# A nanobody interface with a halobacterial Lrp/AsnC regulator

## The starting design

The starting design was a 123-residue nanobody that sat with its long CDR3 loop across the helices and C-terminal tail of its target, an Lrp/AsnC family transcriptional regulator from Halobacteria. All structures and binding outcomes described here were computed, not measured.

Target sequence: MDMANIRLNDADEAILQHLRDGRVTAAFLAKRTDWEREYLTQRLIRLDEHDLVQNLEGVGLYELLDEPVQA

Starting nanobody sequence: EVQLVESGGGVVQPGGSLRLSCAASGFTISKRTMYWYRQAAGIERELIAAITKTGNTEYVDSVKGRFTISRDNSENTMYLQMNSLRAEDTGLYYCARLGILFGPTPILVVIIWGQGTLVTVSS

Computed backbone of the complex, before any changes:
Amino acid sequence: MDMANIRLNDADEAILQHLRDGRVTAAFLAKRTDWEREYLTQRLIRLDEHDLVQNLEGVGLYELLDEPVQA
Amino acid sequence: EVQLVESGGGVVQPGGSLRLSCAASGFTISKRTMYWYRQAAGIERELIAAITKTGNTEYVDSVKGRFTISRDNSENTMYLQMNSLRAEDTGLYYCARLGILFGPTPILVVIIWGQGTLVTVSS
């Protein structure tokens, strides 16, 4: 049962840090980071599968699923 | 505020049944995967069951066929039906979800727990 175990890489951290400021797309993140849009899309899909982010209306606009636990 | 409150624990004989409840507040349980963990004395908490946002369930082998996880979205409550209980099932039972901890350290994925409810299967 591996659904509770996730390791974050550097791209995941960058994605999550940007999401603190608001919703993102992979295209937006590609402009703000050194990663390619296709790679960022793969990471966003995995973060969504682990309930850390959600894809709004299935259109590739992502936000944090819940507010972070630290204020 | 995110809060998880377990209830329904008690003392039962081997072969007996209990139904545990996990009442959630501050978030919607149907939008995420929810977990049940248990902890016997002297052992780390172990993951025993999960229910995904689409309603798919998974169980560890030691409880498969005996335990059933479910939820009532209108009550924002998750359940664990425990049948054919054994002495080895004795422990504290926790419901849980994942969370993200931001800070000056690297981002961490953490587990958010309830307080636990005690199940004692006495022979």

Residues are numbered sequentially along each chain, not by an antibody scheme. In CDR3, Ile100, Phe102, Ile107 and Val109 covered a hydrophobic patch that included target Leu8, Leu16, Leu52 and Leu64. The nanobody's Arg32 and Arg97 formed salt bridges with target Asp66, and its Thr33 hydrogen-bonded to target Asp51. Its Tyr35, Leu47 and Glu58 met the target's N-terminus. Each step changed the parent, meaning the best nanobody obtained up to that point.

## The leucine patch and its acidic border

The first step put lysine in place of Arg97, leucine in place of Ile100 and threonine in place of Ile107, and the result was predicted to bind better. Lys97 kept the salt bridge to target Asp66, while Leu100 stayed on target Leu16 and Leu52 but lost the backbone hydrogen bond to Val69. Thr107 exchanged hydrophobic packing for side-chain hydrogen bonds to target Glu13 and Gln17, which may suit this polar edge of the patch. All three changes were carried forward, their separate contributions unresolved.

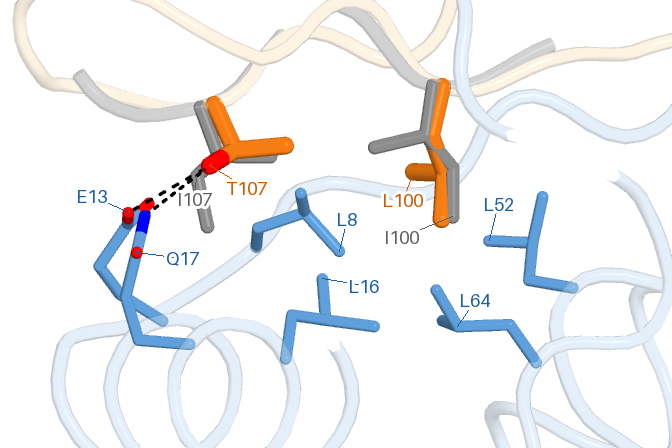
Leucine in place of Ile100 and threonine in place of Ile107 (old side chains gray, new orange), with target residues including Glu13, Leu16, Gln17 and Leu52 in blue. Dashes in these pictures mark polar contacts in a single prediction; the discussion ignores those that don't recur across predictions.

With arginine in place of Lys53 in CDR2 and leucine in place of Ile111 in CDR3, the predicted effect was negative. Arg53 extended its ion pairing from target Asp48 to Asp51 as well, and residue 111 left target Met3 for Val69. An added salt bridge was thus no guarantee of improvement.

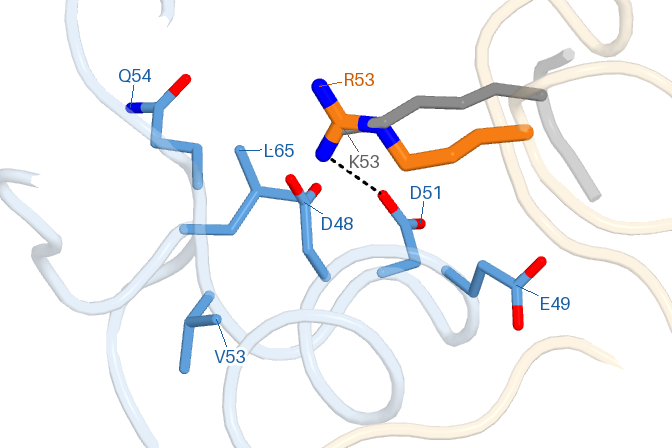
Arginine in place of Lys53 near target Asp48 and Asp51, with the parent laid onto the new pose.

Leucine in place of Ile111, now with tyrosine in place of Ile112, was predicted to be neutral. Leu111 again left target Met3, only grazing Glu67 and Val69, and neither side chain at 112 had a stable partner. This tolerance of Leu111 suggested, without proving, that Arg53 had caused the preceding setback.

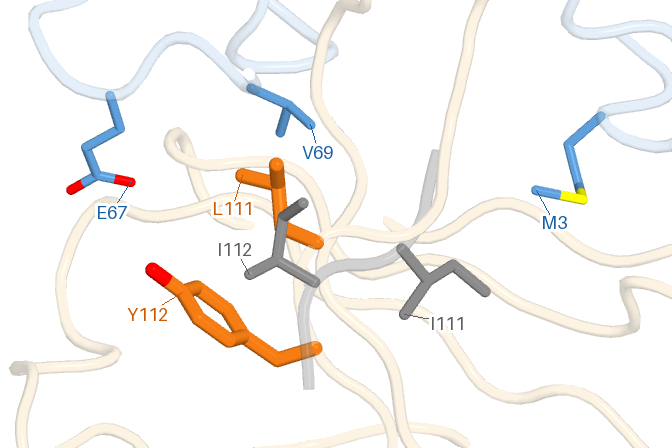
Leucine in place of Ile111 and tyrosine in place of Ile112, with target Met3, Glu67 and Val69.

## The target's termini and nearby contacts

A variant with valine in place of Tyr35 in CDR1 and tryptophan in place of Glu58 in CDR2 was expected to be a far weaker binder. The original residues had rested against target Met3 and Met1, respectively. The variant could not be placed reliably on the target, so its contacts could not be interpreted.

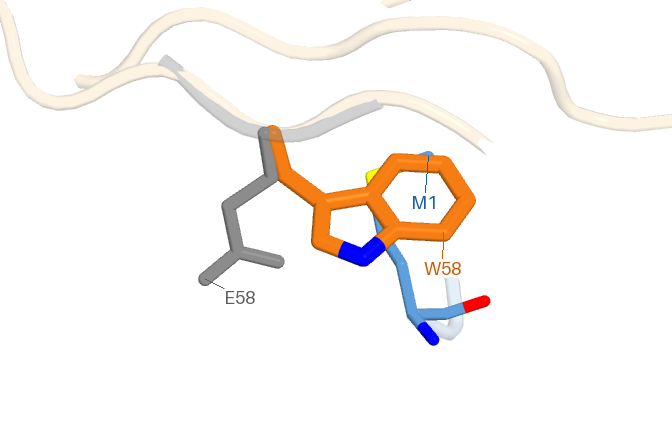
Tryptophan in place of Glu58 beside target Met1, with the variant laid onto the parent's pose.

Proline in place of Tyr35, combined with leucine in place of Lys97, was predicted to be deleterious. The packing on target Met3 and the salt bridge to Asp66 disappeared, and the nanobody shifted, reaching target Ile6, Glu49 and His50. Leucine cannot pair with a carboxylate and proline can distort a strand, so either change could have been responsible.

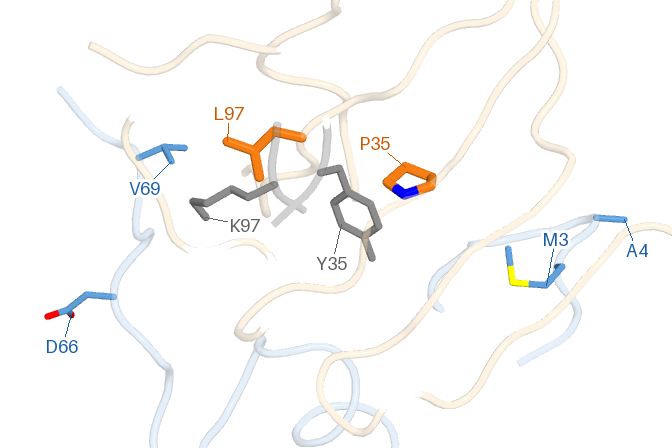
Leucine in place of Lys97 and proline in place of Tyr35, with target Met3 and Asp66.

Aspartate in place of Leu101 left predicted binding about the same. Neither side chain engaged the target steadily, which probably explained why this CDR3 position accepted a charge.

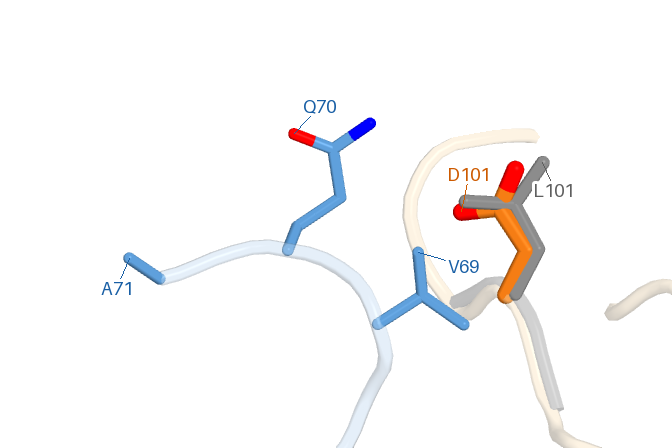
Aspartate in place of Leu101, near target Val69, Gln70 and Ala71.

Aspartate in place of Tyr35, together with valine in place of Leu100, had a strongly negative predicted effect. No dependable model of the complex emerged. A charge beside target Met3 and a shorter reach toward target Leu16 and Leu52 were both plausible causes.

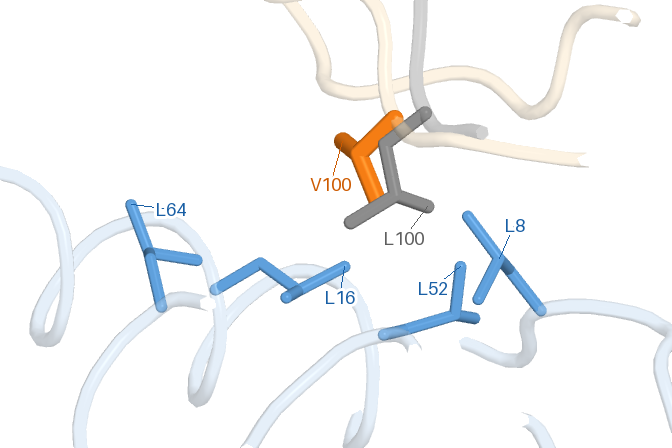
Valine in place of Leu100, among target Leu8, Leu16, Leu52 and Leu64.

With tryptophan in place of Tyr35 as its only change, the nanobody was predicted to bind worse. The larger ring lay against target Ile6 and His50 instead of Met3, and CDR2 gained contacts with target Arg46 and Glu49. Aromatic character alone was apparently insufficient, and tyrosine's particular fit seemed to matter.

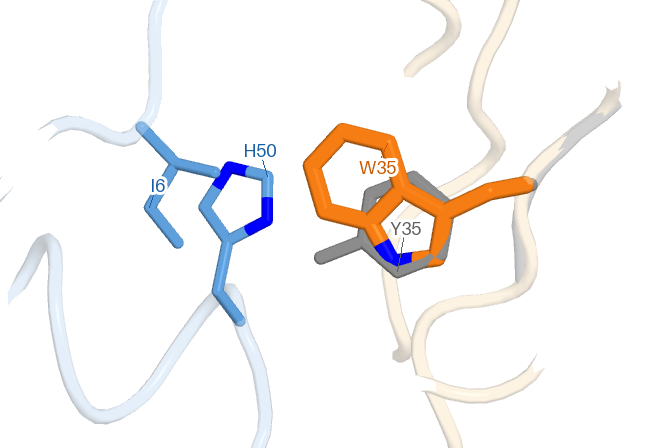
Tryptophan in place of Tyr35 beside target Ile6 and His50, with the parent laid onto the new pose.

Leucine in place of Lys31 in CDR1 was predicted to be neutral. Both residues leaned on target Leu65, suggesting that the contact used lysine's hydrocarbon stem and did not need its charge.

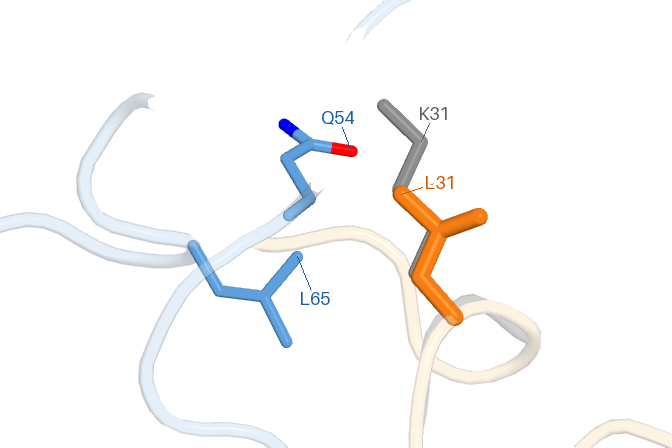
Leucine in place of Lys31, with target Gln54 and Leu65.

Glutamine in place of Glu58 and glycine in place of Pro106 gave what was expected to be a stronger binder. Residue 58 still lay against target Met1 and residue 106 still only brushed target Glu13, but the nanobody's Val109 and Ile112 gained packing on target Leu52 and Val69, respectively. Glycine may have let CDR3 settle more closely, although removing the charge at 58 could also have helped. This variant became the parent.

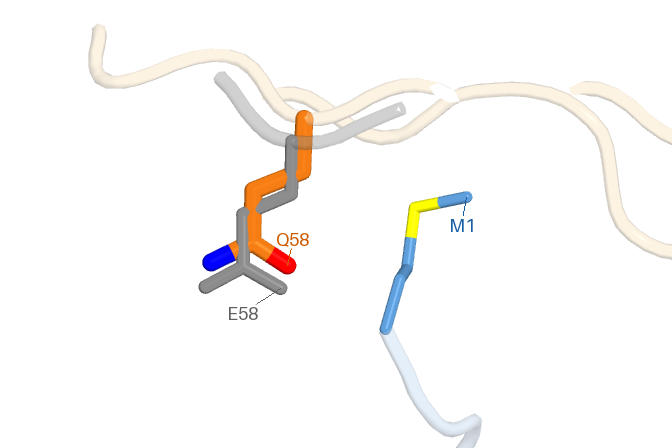
Glutamine in place of Glu58, beside target Met1.

## The CDR3 footprint and its flanks

Tyrosine in place of Arg32 with alanine in place of Thr107 was predicted to be strongly deleterious. In CDR1, Tyr32 still packed against target Asp51 and Leu65 but offered Asp66 a hydrogen bond instead of a salt bridge. Ala107 kept the backbone bond to target Glu13 while losing the side-chain bond and the contact with Leu8. Weaker polar pairing at either site could have accounted for the decline.

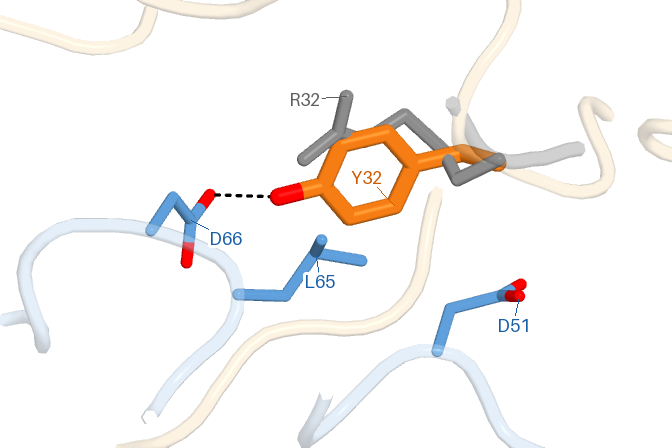
Tyrosine in place of Arg32, with target Asp51, Leu65 and Asp66.

Methionine in place of Phe102 made little difference to predicted binding. It retained target Leu16, Arg20 and Pro68, traded Leu64 for Gln17, and added backbone hydrogen bonds to Val69 and Ala71. A long, flexible hydrophobic side chain seemed able to stand in for the ring.

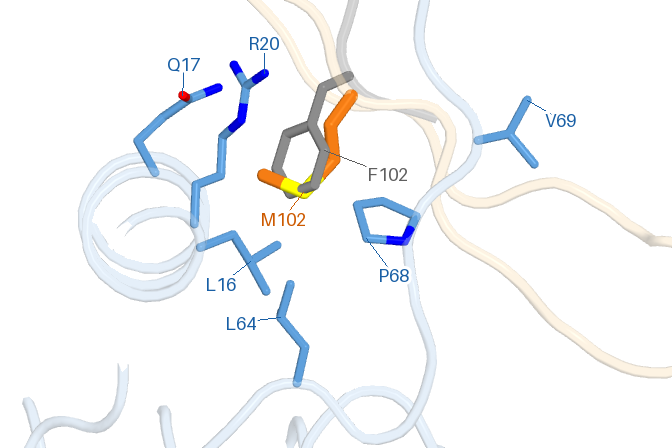
Methionine in place of Phe102, with target Leu16, Gln17, Arg20, Leu64 and Pro68.

Glutamine in place of Leu100 produced a design predicted to bind far worse. Gln100 kept target Leu52 and the backbone bond to Val69, which the parent had regained, but touched Pro68 instead of Leu16. The nanobody's Phe102 also lost target Leu16 and Leu64. A polar amide probably disrupted the hydrophobic cluster, and new backbone bonds to the target's tail did not compensate.

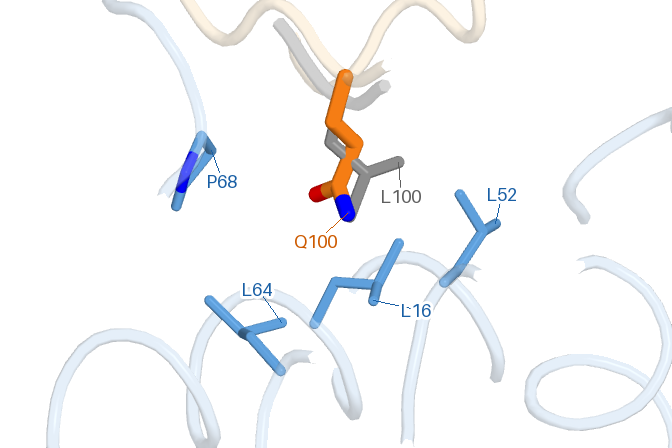
Glutamine in place of Leu100, among target Leu16, Leu52, Leu64 and Pro68.

For valine in place of Ala50 in CDR2 and methionine in place of Leu98 in CDR3, the predicted effect was negative. Residue 50 stayed on target Met1, whereas residue 98 kept target Ala4 but exchanged Met3 for His50. The nanobody's Arg32 also lost its packing on target Asp51, so the added bulk may have displaced neighbouring contacts.

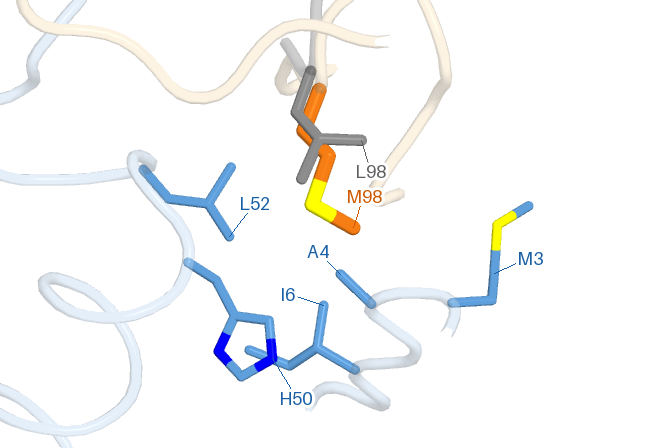
Methionine in place of Leu98, with target Met3, Ala4 and His50.

Arginine in place of Ala50 and glycine in place of Phe102 were expected to make a much weaker binder. Its position on the target was uncertain. Judging from the parent, arginine could have crowded target Met1, while glycine removed the ring that had covered target Leu16, Arg20, Leu64 and Pro68.

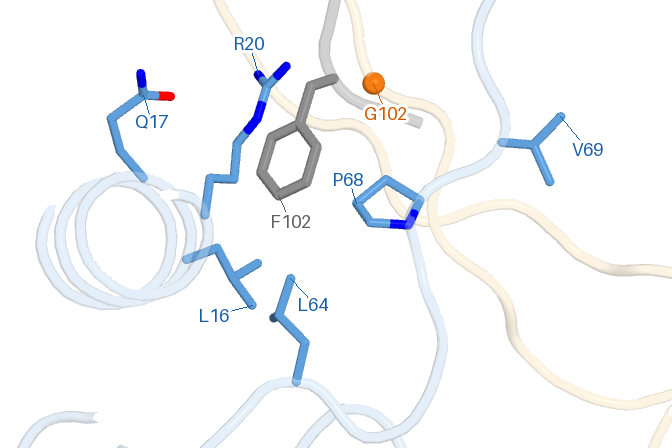
Glycine in place of Phe102, with target Leu16, Arg20, Leu64 and Pro68.

The next step, threonine in place of Leu101 and arginine in place of Val110, was predicted to be deleterious. In this parent both original residues touched target Val69, and Leu101 also reached target Ala71. Neither polar replacement held a lasting contact, consistent with a loss of useful hydrophobic packing on the tail.

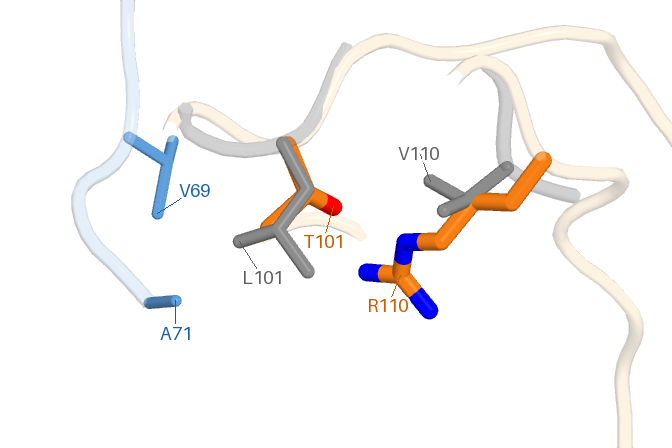
Threonine in place of Leu101 and arginine in place of Val110, with target Val69 and Ala71.

With arginine in place of Lys97, lysine in place of Gly106 and isoleucine in place of Thr107, the design was predicted to bind worse. The salt bridge to target Asp66 persisted, and residue 106 remained peripheral. Ile107 packed more broadly on the helix but lost the hydrogen bonds to target Glu13. This fitted a preference for threonine, though losing glycine's flexibility was another possible cause.

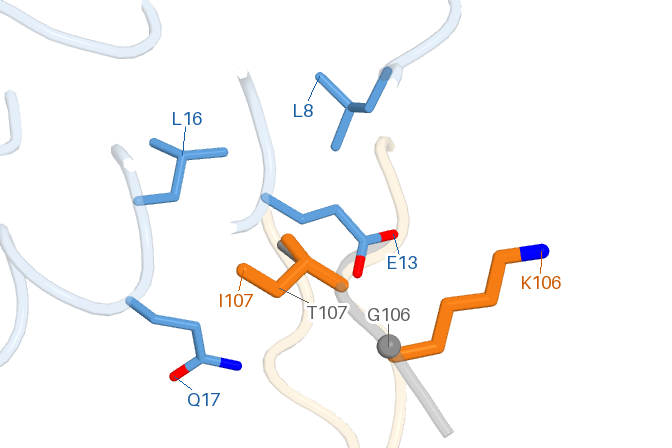
Isoleucine in place of Thr107 and lysine in place of Gly106, with target Leu8, Glu13, Leu16 and Gln17.

Glycine in place of Thr33, serine in place of Leu101 and leucine in place of Phe102 together had a large negative predicted effect. Gly33 preserved CDR1's backbone bond to target Asp51, but Ser101 only skimmed the tail, and Leu102 lost target Leu16 and Leu64. Reduced coverage of the leucine patch was a likely contributor.

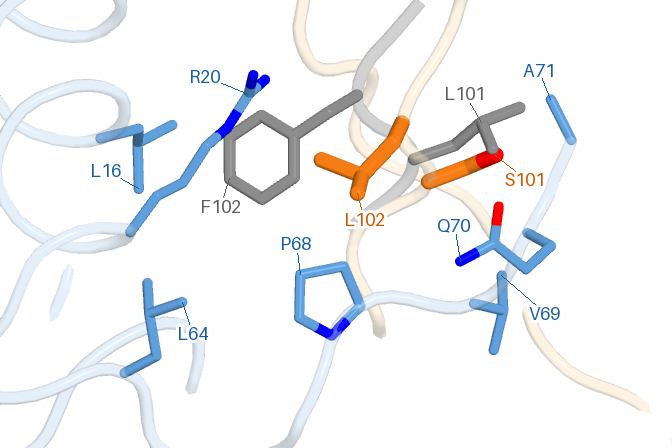
Leucine in place of Phe102 and serine in place of Leu101, with target Leu16, Leu64, Pro68 and Val69.

Proline in place of Leu98 was predicted to be beneficial, and the change was kept. Pro98 remained against target Met3 and gave up Ala4, so the contacts did not explain the gain. Proline may have stiffened the base of CDR3 in a suitable conformation.

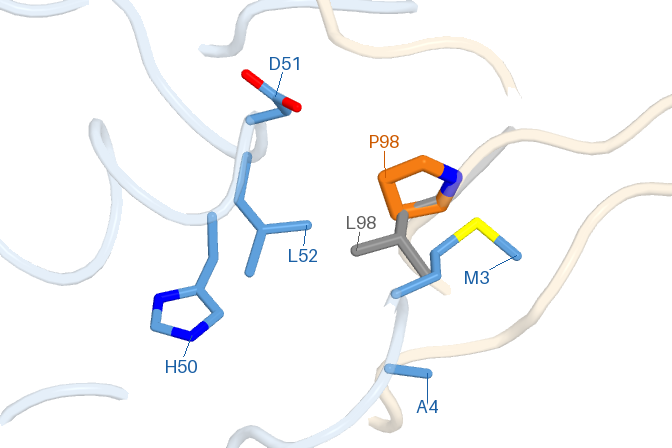
Proline in place of Leu98, with target Met3, Ala4 and His50.

## The whole interface

The Pro98 variant was the best design overall, with a confidently modelled interface, and was predicted to bind far better than the start. It differed from the starting nanobody by Gln58, Lys97, Pro98, Leu100, Gly106 and Thr107.

Final nanobody sequence: EVQLVESGGGVVQPGGSLRLSCAASGFTISKRTMYWYRQAAGIERELIAAITKTGNTQYVDSVKGRFTISRDNSENTMYLQMNSLRAEDTGLYYCAKPGLLFGPTGTLVVIIWGQGTLVTVSS

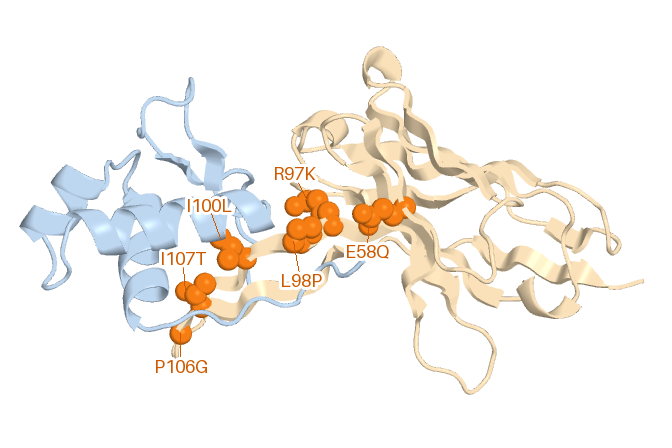
The final complex, with the target pale blue, the nanobody pale orange and side chains that differ from the start as orange spheres.

The predictions favored a binder that covered the target's leucine patch with leucine at 100 and phenylalanine or methionine at 102, supported by Val109. Around this core, they favored positive side chains at 32 and 97 facing target Asp66, and threonine at 107 facing target Glu13 and Gln17, although these positions were changed only in combinations. Tyrosine at 35 and proline at 98, both against target Met3, were each supported by a single-change comparison, whereas glutamine at 58 and glycine at 106 were favored as a pair.

The clearest things to avoid were a polar side chain at 100 and replacement of Tyr35. Combined changes also argued against smaller residues at 102, extra bulk at 50 and loss of hydrophobic contact with the target's tail.